Tuning an antibody against the strands of a bacterial dehydratase

The target was a 3-hydroxyacyl-[acyl-carrier-protein] dehydratase from Bacillales: MDDLLSVLPHRYPFLFVDRIVEKELGVWVKGYKNLSRNEWFFMNNKDATLPGMIAVEAIAQLSAFVLENNSSSLGFLASLKGVSIENQARPGDRLDLYFEVTRQRKRMLSGRGEARVNDRLIVSVEEMIIMEPA

The starting binder was an antibody Fv: VH: QVQLVESGGGLVKPGGSLRLSCAASGFTFGDFDMTWIRQAPGQGLEWVSYIYHTGGTTYYADSVKGRFTISRDNAKNSLFLQMNSLRVEDTAVYYCARTSLSSHRLVWGQGTTVTVSS VL: DIQMTQSPSSLSASVGDRVTITCRASQSIGKYLNWYQQKPGKAPKLLIYAASKLQSGVPSRFSGSGSGTDFTLTISSLQPEDFATYYCQQRDLDYRWTFGQGTRLEIK

Predicted structure:
């Protein structure tokens, strides 16, 4: 088992999602992150670009808001499938985030998502499984 | 401006084959999913097939599964529909359309007419 | 598959009339519903997305409402250019999209 996937800390949800824009409870959620020049993931890089997996993490954090307006449920990213990183996002961009539910079980949420800057697709994920600990 | 132009339609006998093309311009083709939708004469709209922006995942309506193959060439900004074992009920105007997971809005092409008759 | 049923199948109305077209899904689709307008010989044109959101460039006389299984498209004051066929479309999460059978709106 990948220990990193099982230990995603709760405090990360607020690092990569600035605002929830709109949602249909239990179905889908939209949000965004404004990419600041001072973000740690841009340091030491003259051609500073958002690592694709940070965008994936942002989508995962967004998914925590699909069920409740003030979700206090601890969830972790248990599985990723079909990750595609198509374009680069940079400081000053607004990263638009989308997650939709494909399946829901008692302690498991499955869905798919994407991140865009305007019409440019940054990342897509065909399957993302979020699990609540027992 | 987004443009989608279909071609390759025509008259074909039942059991025959035809390949439709859709040329895309005015947007970054590889950033969007694509779909085919058809409309039989005097009838409503019917979804046919869907392909992910990568070309790696496809979906088909039950009425065409096994007979039709959707594909794309992102380097050439082109979408394709290979139609085999054609039937009279496949007679329709075929539209390509652009979509995405987050928008689910269809931006439609002009359409190309396929007629399947003896 | 999710079946979409439109009512009425056809409708005659006069310029200036208020027109209502309904669409019912065989199971809940939340707000995953779009409305399209199609004129003869032309591709469909998006009017309303997410059940109630007006597409850019579409006149404000068009409005949409509903969620779950029952949805409505309203034209508040019919104009000559609004005579067309209208379709609802559900946004299926497994990409098995279906359309209503259409509502033909004709000049009385």
């Amino acid at each position: 088992m990948d220990d990193l996937l099982s230990v995603l800390p709760h405090r990360y949800p607020f690092l990569f999602v600035d605002r929830i824009v709109e949602k249909e409870l239990g179905v889908w959620v939209k949000g965004y992150k404004n990419l600041s020049r001072n973000e740690w993931f841009f340091m030491n890089n003259k051609d500073a670009t958002l690592p694709g997996m940070i965008a994936v993490e942002a989508i995962a954090q967004l998914s925590a808001f699909v069920l409740e307006n003030n979700s206090s449920s601890l969830g972790f990213l248990a599985s990723l499938k079909g990750v595609s990183i198509e374009n680069q996002a940079r400081p000053g961009d607004r990263l638009d985030l989308y997650f939709e539910v494909t399946r829901q079980r008692k302690r498991m949420l499955s869905g798919r998502g994407e991140a865009r800057v305007n019409d440019r697709l940054i990342v897509s994920v065909e399957e993302m499984i979020i699990m609540e600990p027992a | 401006q987004v443009q989608l132009v279909e071609s390759g339609g025509g008259l074909v006998k039942p059991g025959g084959s035809l390949r439709l093309s859709c040329a895309a311009s005015g947007f970054t083709f590889g950033d969007f999913d694509m779909t085919w939708i058809r409309q039989a004469p005097g009838q409503g709209l019917e979804w046919v097939s869907y392909i992910y922006h990568t070309g790696g995942t496809t979906y088909y309506a039950d009425s065409v599964k096994g007979r039709f193959t959707i594909s794309r060439d992102n380097a050439k900004n082109s979408l394709f529909l290979q139609m085999n074992s054609l039937r009279v009920e496949d007679t329709a105007v075929y539209y390509c359309a652009r979509t995405s997971l987050s928008s689910h809005r269809l931006v439609w092409g002009q359409g190309t007419t396929v007629t399947v008759s003896s | 598959d999710i079946q979409m049923t439109q009512s009425p199948s056809s409708l005659s109305a006069s310029v200036g009339d208020r027109v209502t077209i309904t669409c019912r899904a065989s199971q809940s689709i939340g707000k995953y519903l779009n409305w399209y307008q199609q004129k003869p010989g032309k591709a469909p044109k998006l009017l309303i997305y997410a059940a109630s959101k007006l597409q850019s460039g579409v006149p404000s006389r068009f409005s949409g409402s509903g969620s779950g299984t029952d949805f409505t498209l309203t034209i508040s004051s019919l104009q000559p250019e609004d005579f067309a066929t209208y379709y609802c479309q559900q946004r299926d999460l497994d990409y098995r999209w279906t359309f209503g059978q259409g509502t033909r709106l004709e000049i009385k």

Binder residues carry the prefix H: (heavy chain) or L: (light chain), and unprefixed residues belong to the target. Numbering is sequential along each chain and follows no antibody scheme. Every structure and outcome here was computed rather than measured.

The site lay mostly on strands, where Trp28, Tyr98 and Leu121 sat among many charged side chains. In the starting model, the third heavy-chain binding loop, CDR-H3, covered Tyr98 and Glu114. CDR-H1 and CDR-H2 reached Asn87, Leu121 and Glu126, while the light chain met Glu22, Trp28, Glu100 and Arg112. Each trial began from the parent sequence, meaning the best design up to that point.

Trial 1 made H:p.Leu101Ile in CDR-H3, and the modelled variant looked like neither a better nor a worse binder than the parent sequence. Leucine had rested against Tyr98, Glu100, Arg112, Gly113 and Glu114, and isoleucine kept all but Glu100. Elsewhere, H:Tyr59 gained a hydrogen bond to Arg112 while H:Asp31 lost one to the Leu121 backbone. A similar hydrophobic side chain apparently served as well, but it was not carried forward.

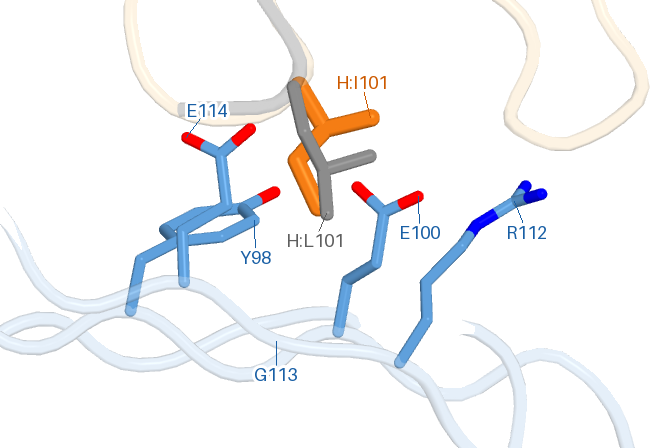
H:p.Leu101Ile, with the old side chain gray, the new one orange, and target residues Tyr98, Glu100, Arg112, Gly113 and Glu114 blue. Throughout, dashed lines are the polar contacts of just the one model drawn; some don't hold up in repeat predictions, and the text doesn't count them.

Trial 2 made H:p.Ser102Thr + L:p.Lys31Leu + L:p.Lys53Val, and there was reason to expect much weaker binding. H:Ser102 had leaned on Tyr98 and hydrogen-bonded to Glu114 and, through its backbone, Lys30. L:Lys53 had formed a salt bridge with Glu22, and L:Lys31 had grazed Glu24. The variant could not be placed reliably on the target. Crowding by threonine's extra methyl group and the loss of positive charge beside the glutamates were both plausible causes.

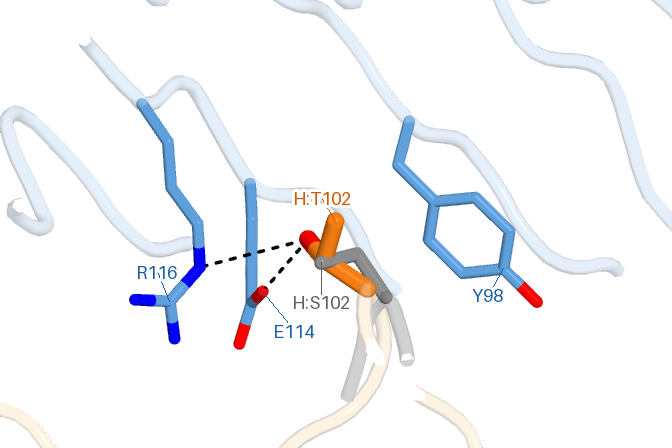
H:p.Ser102Thr beside target residues Tyr98, Glu114 and Arg116.

Trial 3 made H:p.Leu101Arg + L:p.Arg91Ile + L:p.Asp94Trp, after which predicted affinity was greatly reduced. No dependable binding arrangement emerged. The substitutions put a positive charge where leucine had packed against Arg112, removed the L:Arg91 salt bridge to Glu100, and added bulk where L:Asp94 had only brushed Arg112. Any of these could have been responsible.

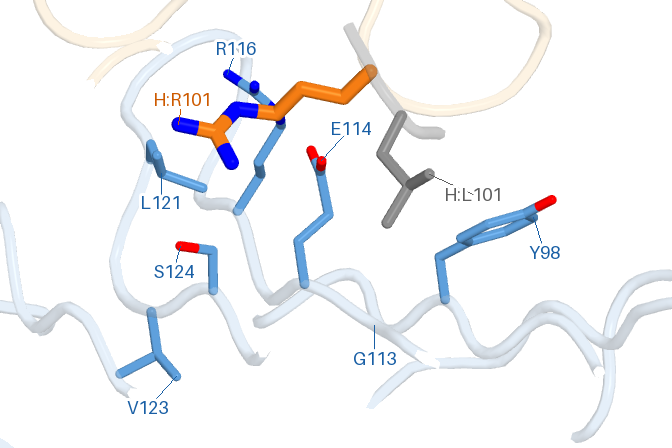
H:p.Leu101Arg laid onto the parent sequence's pose, near target residues including Tyr98, Glu114, Arg116 and Leu121.

Trial 4 made H:p.Asp31Val + L:p.Lys31Arg + L:p.Leu93Asp, which was predicted to make for a far worse binder. H:Asp31 in CDR-H1 had hydrogen-bonded to Asn87 and the Leu121 backbone, which valine's side chain cannot do. L:Leu93 in CDR-L3 had lain against Glu100, where an aspartate might be repelled. The variant's position was too uncertain to check either idea.

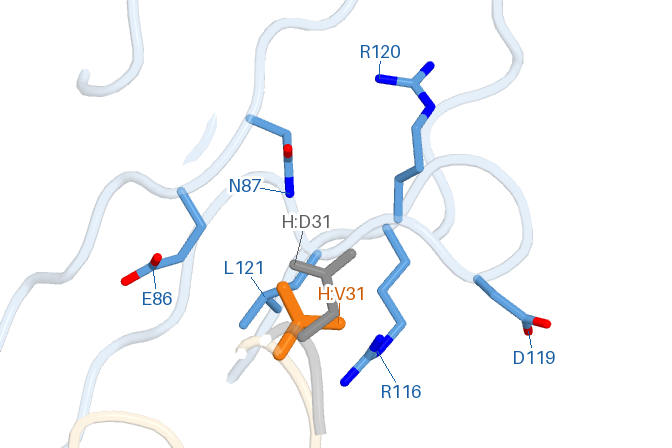
H:p.Asp31Val laid onto the parent sequence's pose, near target residues including Asn87, Arg116, Arg120 and Leu121.

Trial 5 made H:p.Ser100Thr + H:p.Leu106Ile + L:p.Arg91Met, and the computed outcome was a strongly destabilized complex. H:Ser100 had only skimmed Glu114 and Arg116, and H:Leu106 had made no lasting target contact. The clearest chemical loss was the charge of L:Arg91 opposite Glu100. Without a trustworthy model of the complex, however, distortion of CDR-H3 by the beta-branched replacements remained just as possible.

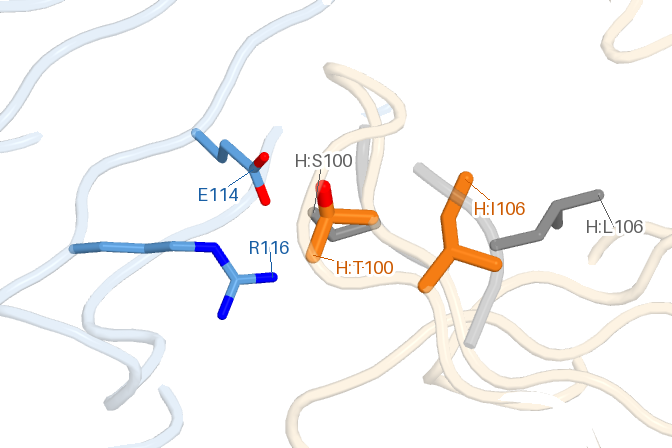
H:p.Ser100Thr + H:p.Leu106Ile with target residues Glu114 and Arg116.

Trial 6 made H:p.Ser102Tyr alone, and in the prediction this variant looked like a far worse binder than the parent sequence. It found no convincing seat on the target. Serine had fitted against Tyr98 while offering its hydroxyl to Glu114. Tyrosine carries its hydroxyl at the far end of a large ring, for which there was probably no room.

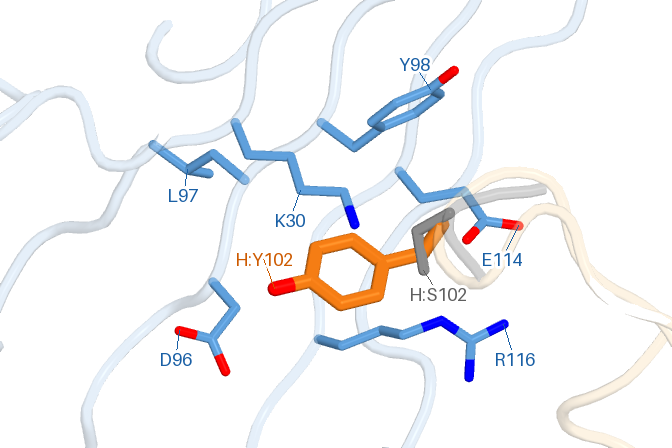
H:p.Ser102Tyr among target residues including Lys30, Tyr98, Glu114 and Arg116.

Trial 7 made H:p.Ser100Thr + L:p.Tyr32Lys + L:p.Leu93Tyr, and binding was expected to be neither stronger nor weaker. H:Thr100 settled against Arg116, but L:Lys32 kept only the Trp28 part of tyrosine's contact with Val27 and Trp28. L:Tyr93 merely grazed Glu100 and Arg112, giving up leucine's packing and backbone hydrogen bond. Gains and losses may have balanced, and the parent sequence stayed. Threonine's acceptance here suggested that it had not caused the drop in trial 5 by itself.

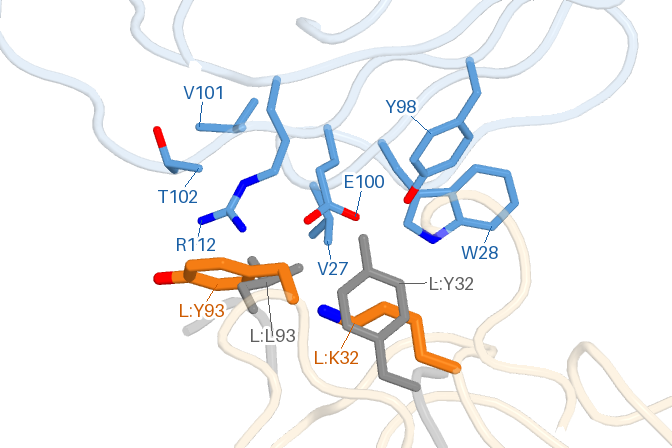
L:p.Tyr32Lys + L:p.Leu93Tyr near target residues including Val27, Trp28, Glu100 and Arg112.

Trial 8 made H:p.Tyr52Leu + H:p.Ser102Gly + L:p.Gly30Glu, and computed affinity was reduced. H:Leu52 in CDR-H2 still lay against Glu126, and L:Glu30, like the glycine before it, hardly reached the target. H:Gly102 made backbone hydrogen bonds to Lys30 and Glu114 but lacked serine's side-chain bond and packing. That loss was a likely contributor, suggesting that smallness alone was not enough there.

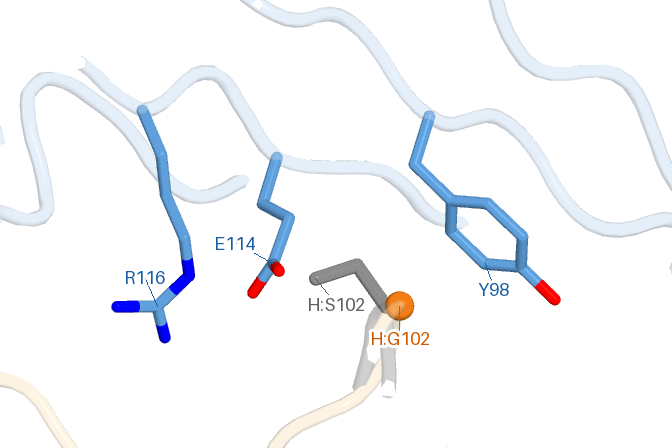
H:p.Ser102Gly beside target residues Tyr98, Glu114 and Arg116.

Trial 9 made H:p.Phe32Thr + H:p.Tyr52Trp + H:p.Ser100Ile, which as modelled made for a much worse binder. There were new contacts: H:Trp52 reached Arg112, H:Ile100 pressed against Arg116, and H:Asp33 formed a salt bridge with Arg112. But H:Thr32 lost phenylalanine's contact with Asp119, and neighbouring H:Asp31 let go of Asn87 and Arg120. Loosening CDR-H1 may have outweighed the gains.

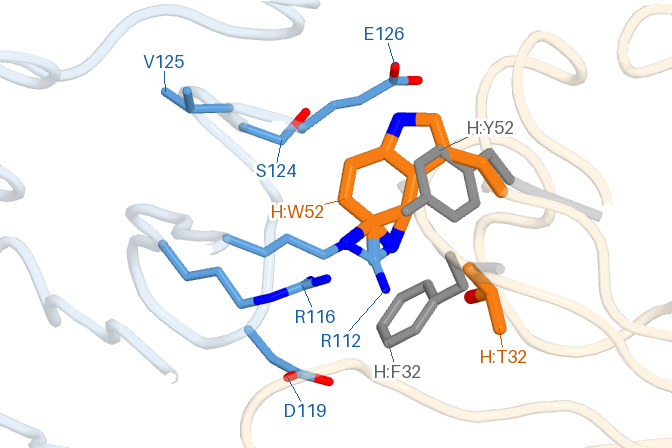
H:p.Phe32Thr + H:p.Tyr52Trp near target residues including Arg112, Arg116, Asp119 and Glu126.

Trial 10 made L:p.Asp94Gly in CDR-L3, which was predicted to stabilize the complex, and the variant became the parent sequence. Aspartate had only brushed Arg112 and glycine made no consistent contact, so contacts did not explain the gain. Glycine can adopt backbone angles that other residues find costly, and it may have let the loop relax.

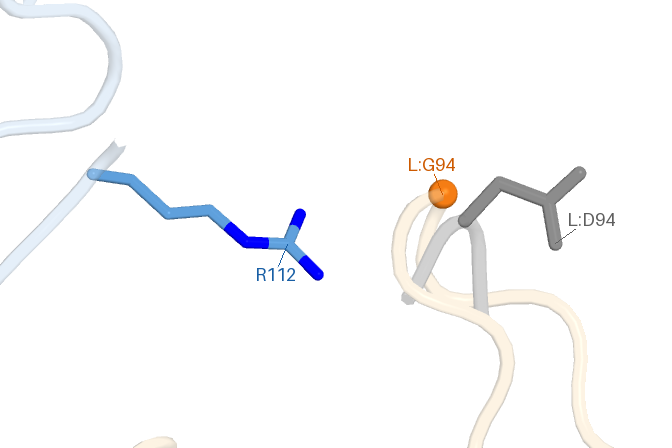
L:p.Asp94Gly with target residue Arg112.

Trial 11 made H:p.Tyr52Lys + L:p.Leu93Tyr + L:p.Trp97Tyr. The modelled variant looked like a better binder than the parent sequence, and all three substitutions were carried forward. H:Lys52 traded packing against Glu126 for a light touch on Ser124 and Glu126, where its positive charge may have suited the glutamate. L:Tyr93 made a backbone hydrogen bond to Arg112 in place of leucine's contact with Glu100, while L:Tyr97 remained without a regular target partner. Elsewhere, H:His53 gained hydrogen bonds to Ser84 and Glu86, and H:His104 lost one to Tyr98. No single substitution could be credited.

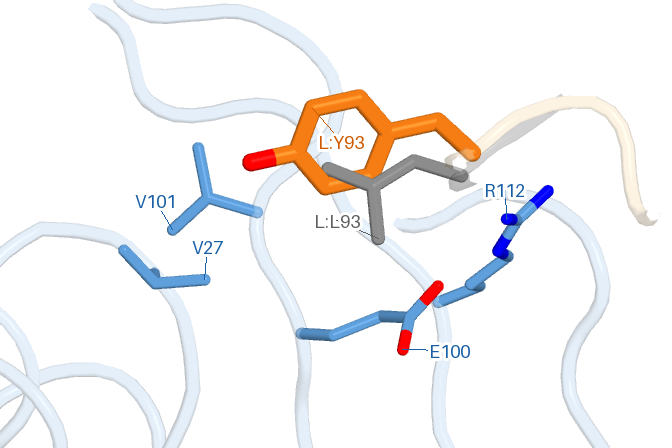
L:p.Leu93Tyr beside target residues Val27, Glu100, Val101 and Arg112.

Trial 12 made H:p.His104Pro in CDR-H3, and there was reason to expect binding of about the same strength. Histidine had been in marginal contact with Tyr98 and Glu100, which proline did not maintain. The new H:His53 hydrogen bonds and the salt bridge from L:Arg91 to Glu100 also disappeared, suggesting that they were dispensable in this setting. The parent sequence was retained.

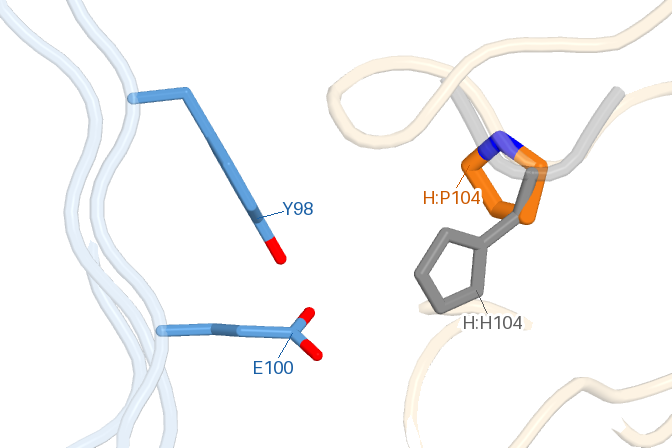
H:p.His104Pro with target residues Tyr98 and Glu100.

Trial 13 made H:p.Gly30Leu + L:p.Gly94Ala + L:p.Tyr95Phe, and predicted affinity fell sharply. The antibody sat differently on the target. L:Tyr95 had rested on Arg112, whereas L:Phe95 lay against Val27, Trp28 and Glu100. H:Gly30 had grazed Glu86, whereas H:Leu30 grazed Arg105. Replacing two glycines may have restricted the loops, though the missing tyrosine hydroxyl could also have mattered.

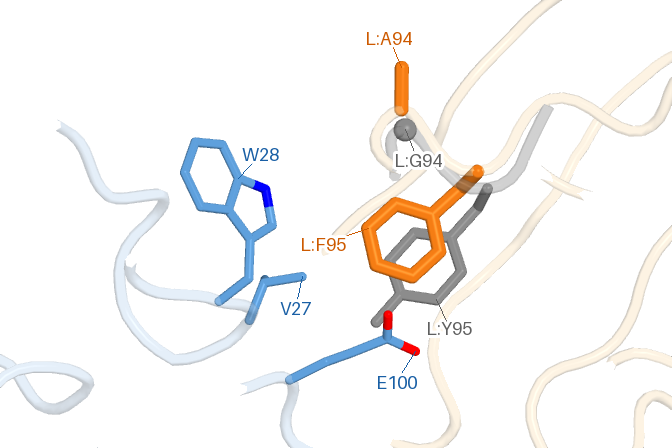
L:p.Gly94Ala + L:p.Tyr95Phe near target residues Val27, Trp28 and Glu100, with the old binder laid onto the new pose.

Trial 14 made H:p.Ser100Ala + H:p.Ser103Asp + H:p.His104Pro. The computed outcome was a more stable complex, and the substitutions were kept. H:Ala100 skimmed Glu114 and Arg116 as serine had, and neither H:Asp103 nor H:Pro104 held a lasting target contact. Elsewhere, L:Arg91 no longer sat close to the similarly charged Arg112. Reduced repulsion or a better-shaped CDR-H3 might explain the gain, but proline alone had not produced it in trial 12.

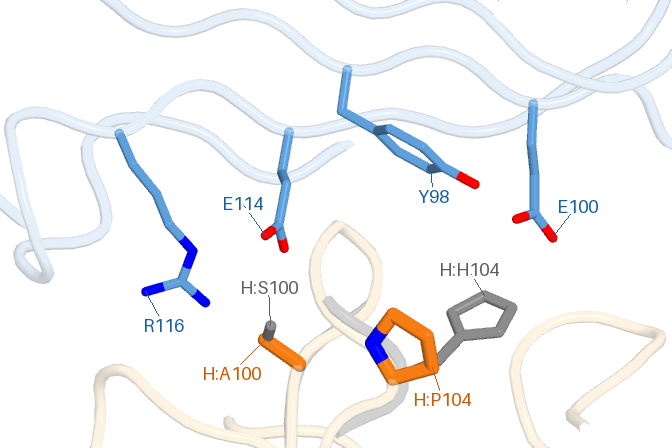
H:p.Ser100Ala + H:p.His104Pro with target residues Tyr98, Glu100, Glu114 and Arg116.

The best design combined the substitutions from trials 10, 11 and 14, and was predicted to bind far better than the starting antibody, with a confidently modelled interface.

Its sequence was: VH: QVQLVESGGGLVKPGGSLRLSCAASGFTFGDFDMTWIRQAPGQGLEWVSYIKHTGGTTYYADSVKGRFTISRDNAKNSLFLQMNSLRVEDTAVYYCARTALSDPRLVWGQGTTVTVSS VL: DIQMTQSPSSLSASVGDRVTITCRASQSIGKYLNWYQQKPGKAPKLLIYAASKLQSGVPSRFSGSGSGTDFTLTISSLQPEDFATYYCQQRDYGYRYTFGQGTRLEIK

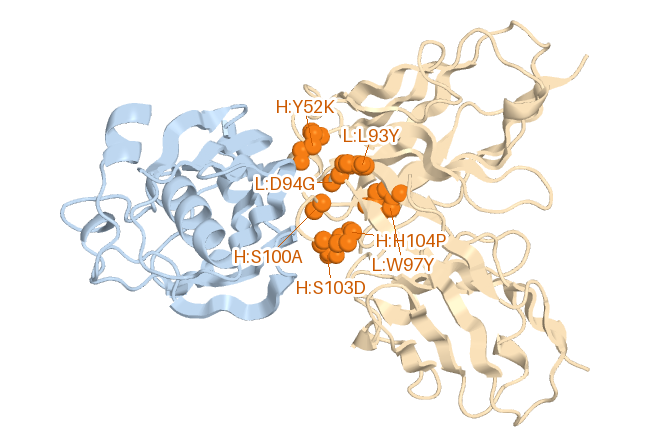
The whole final complex, with the target pale blue, the binder pale orange and the side chains that differ from the start as orange spheres.

For this target, the predictions favored a CDR-H3 with an aliphatic side chain, H:Leu101 or its isoleucine counterpart, lying across Tyr98, Arg112 and Glu114. Beside it they favored the small hydroxyl-bearing H:Ser102, bonded to Glu114. The rest of the heavy-chain interface relied on a hydrogen-bond acceptor at H:Asp31, rings at H:Phe32 and H:His53, and the H:Thr57 hydroxyl facing Glu126. In the final light chain, positively charged L:Lys31 and L:Lys53 paired with Glu22, aromatic L:Tyr32 covered Trp28, and the backbones of L:Tyr93 and L:Gly94 bonded to Arg112 and Glu100 respectively.

The predictions argued most directly against bulk in place of H:Ser102. They also disfavored every variant that replaced H:Asp31, H:Phe32, L:Lys53 or L:Arg91, or put a charge in place of H:Leu101, although those changes always came with others. What they favored was keeping the central contacts and adjusting the loop residues around them, with L:p.Asp94Gly the one substitution predicted to help on its own.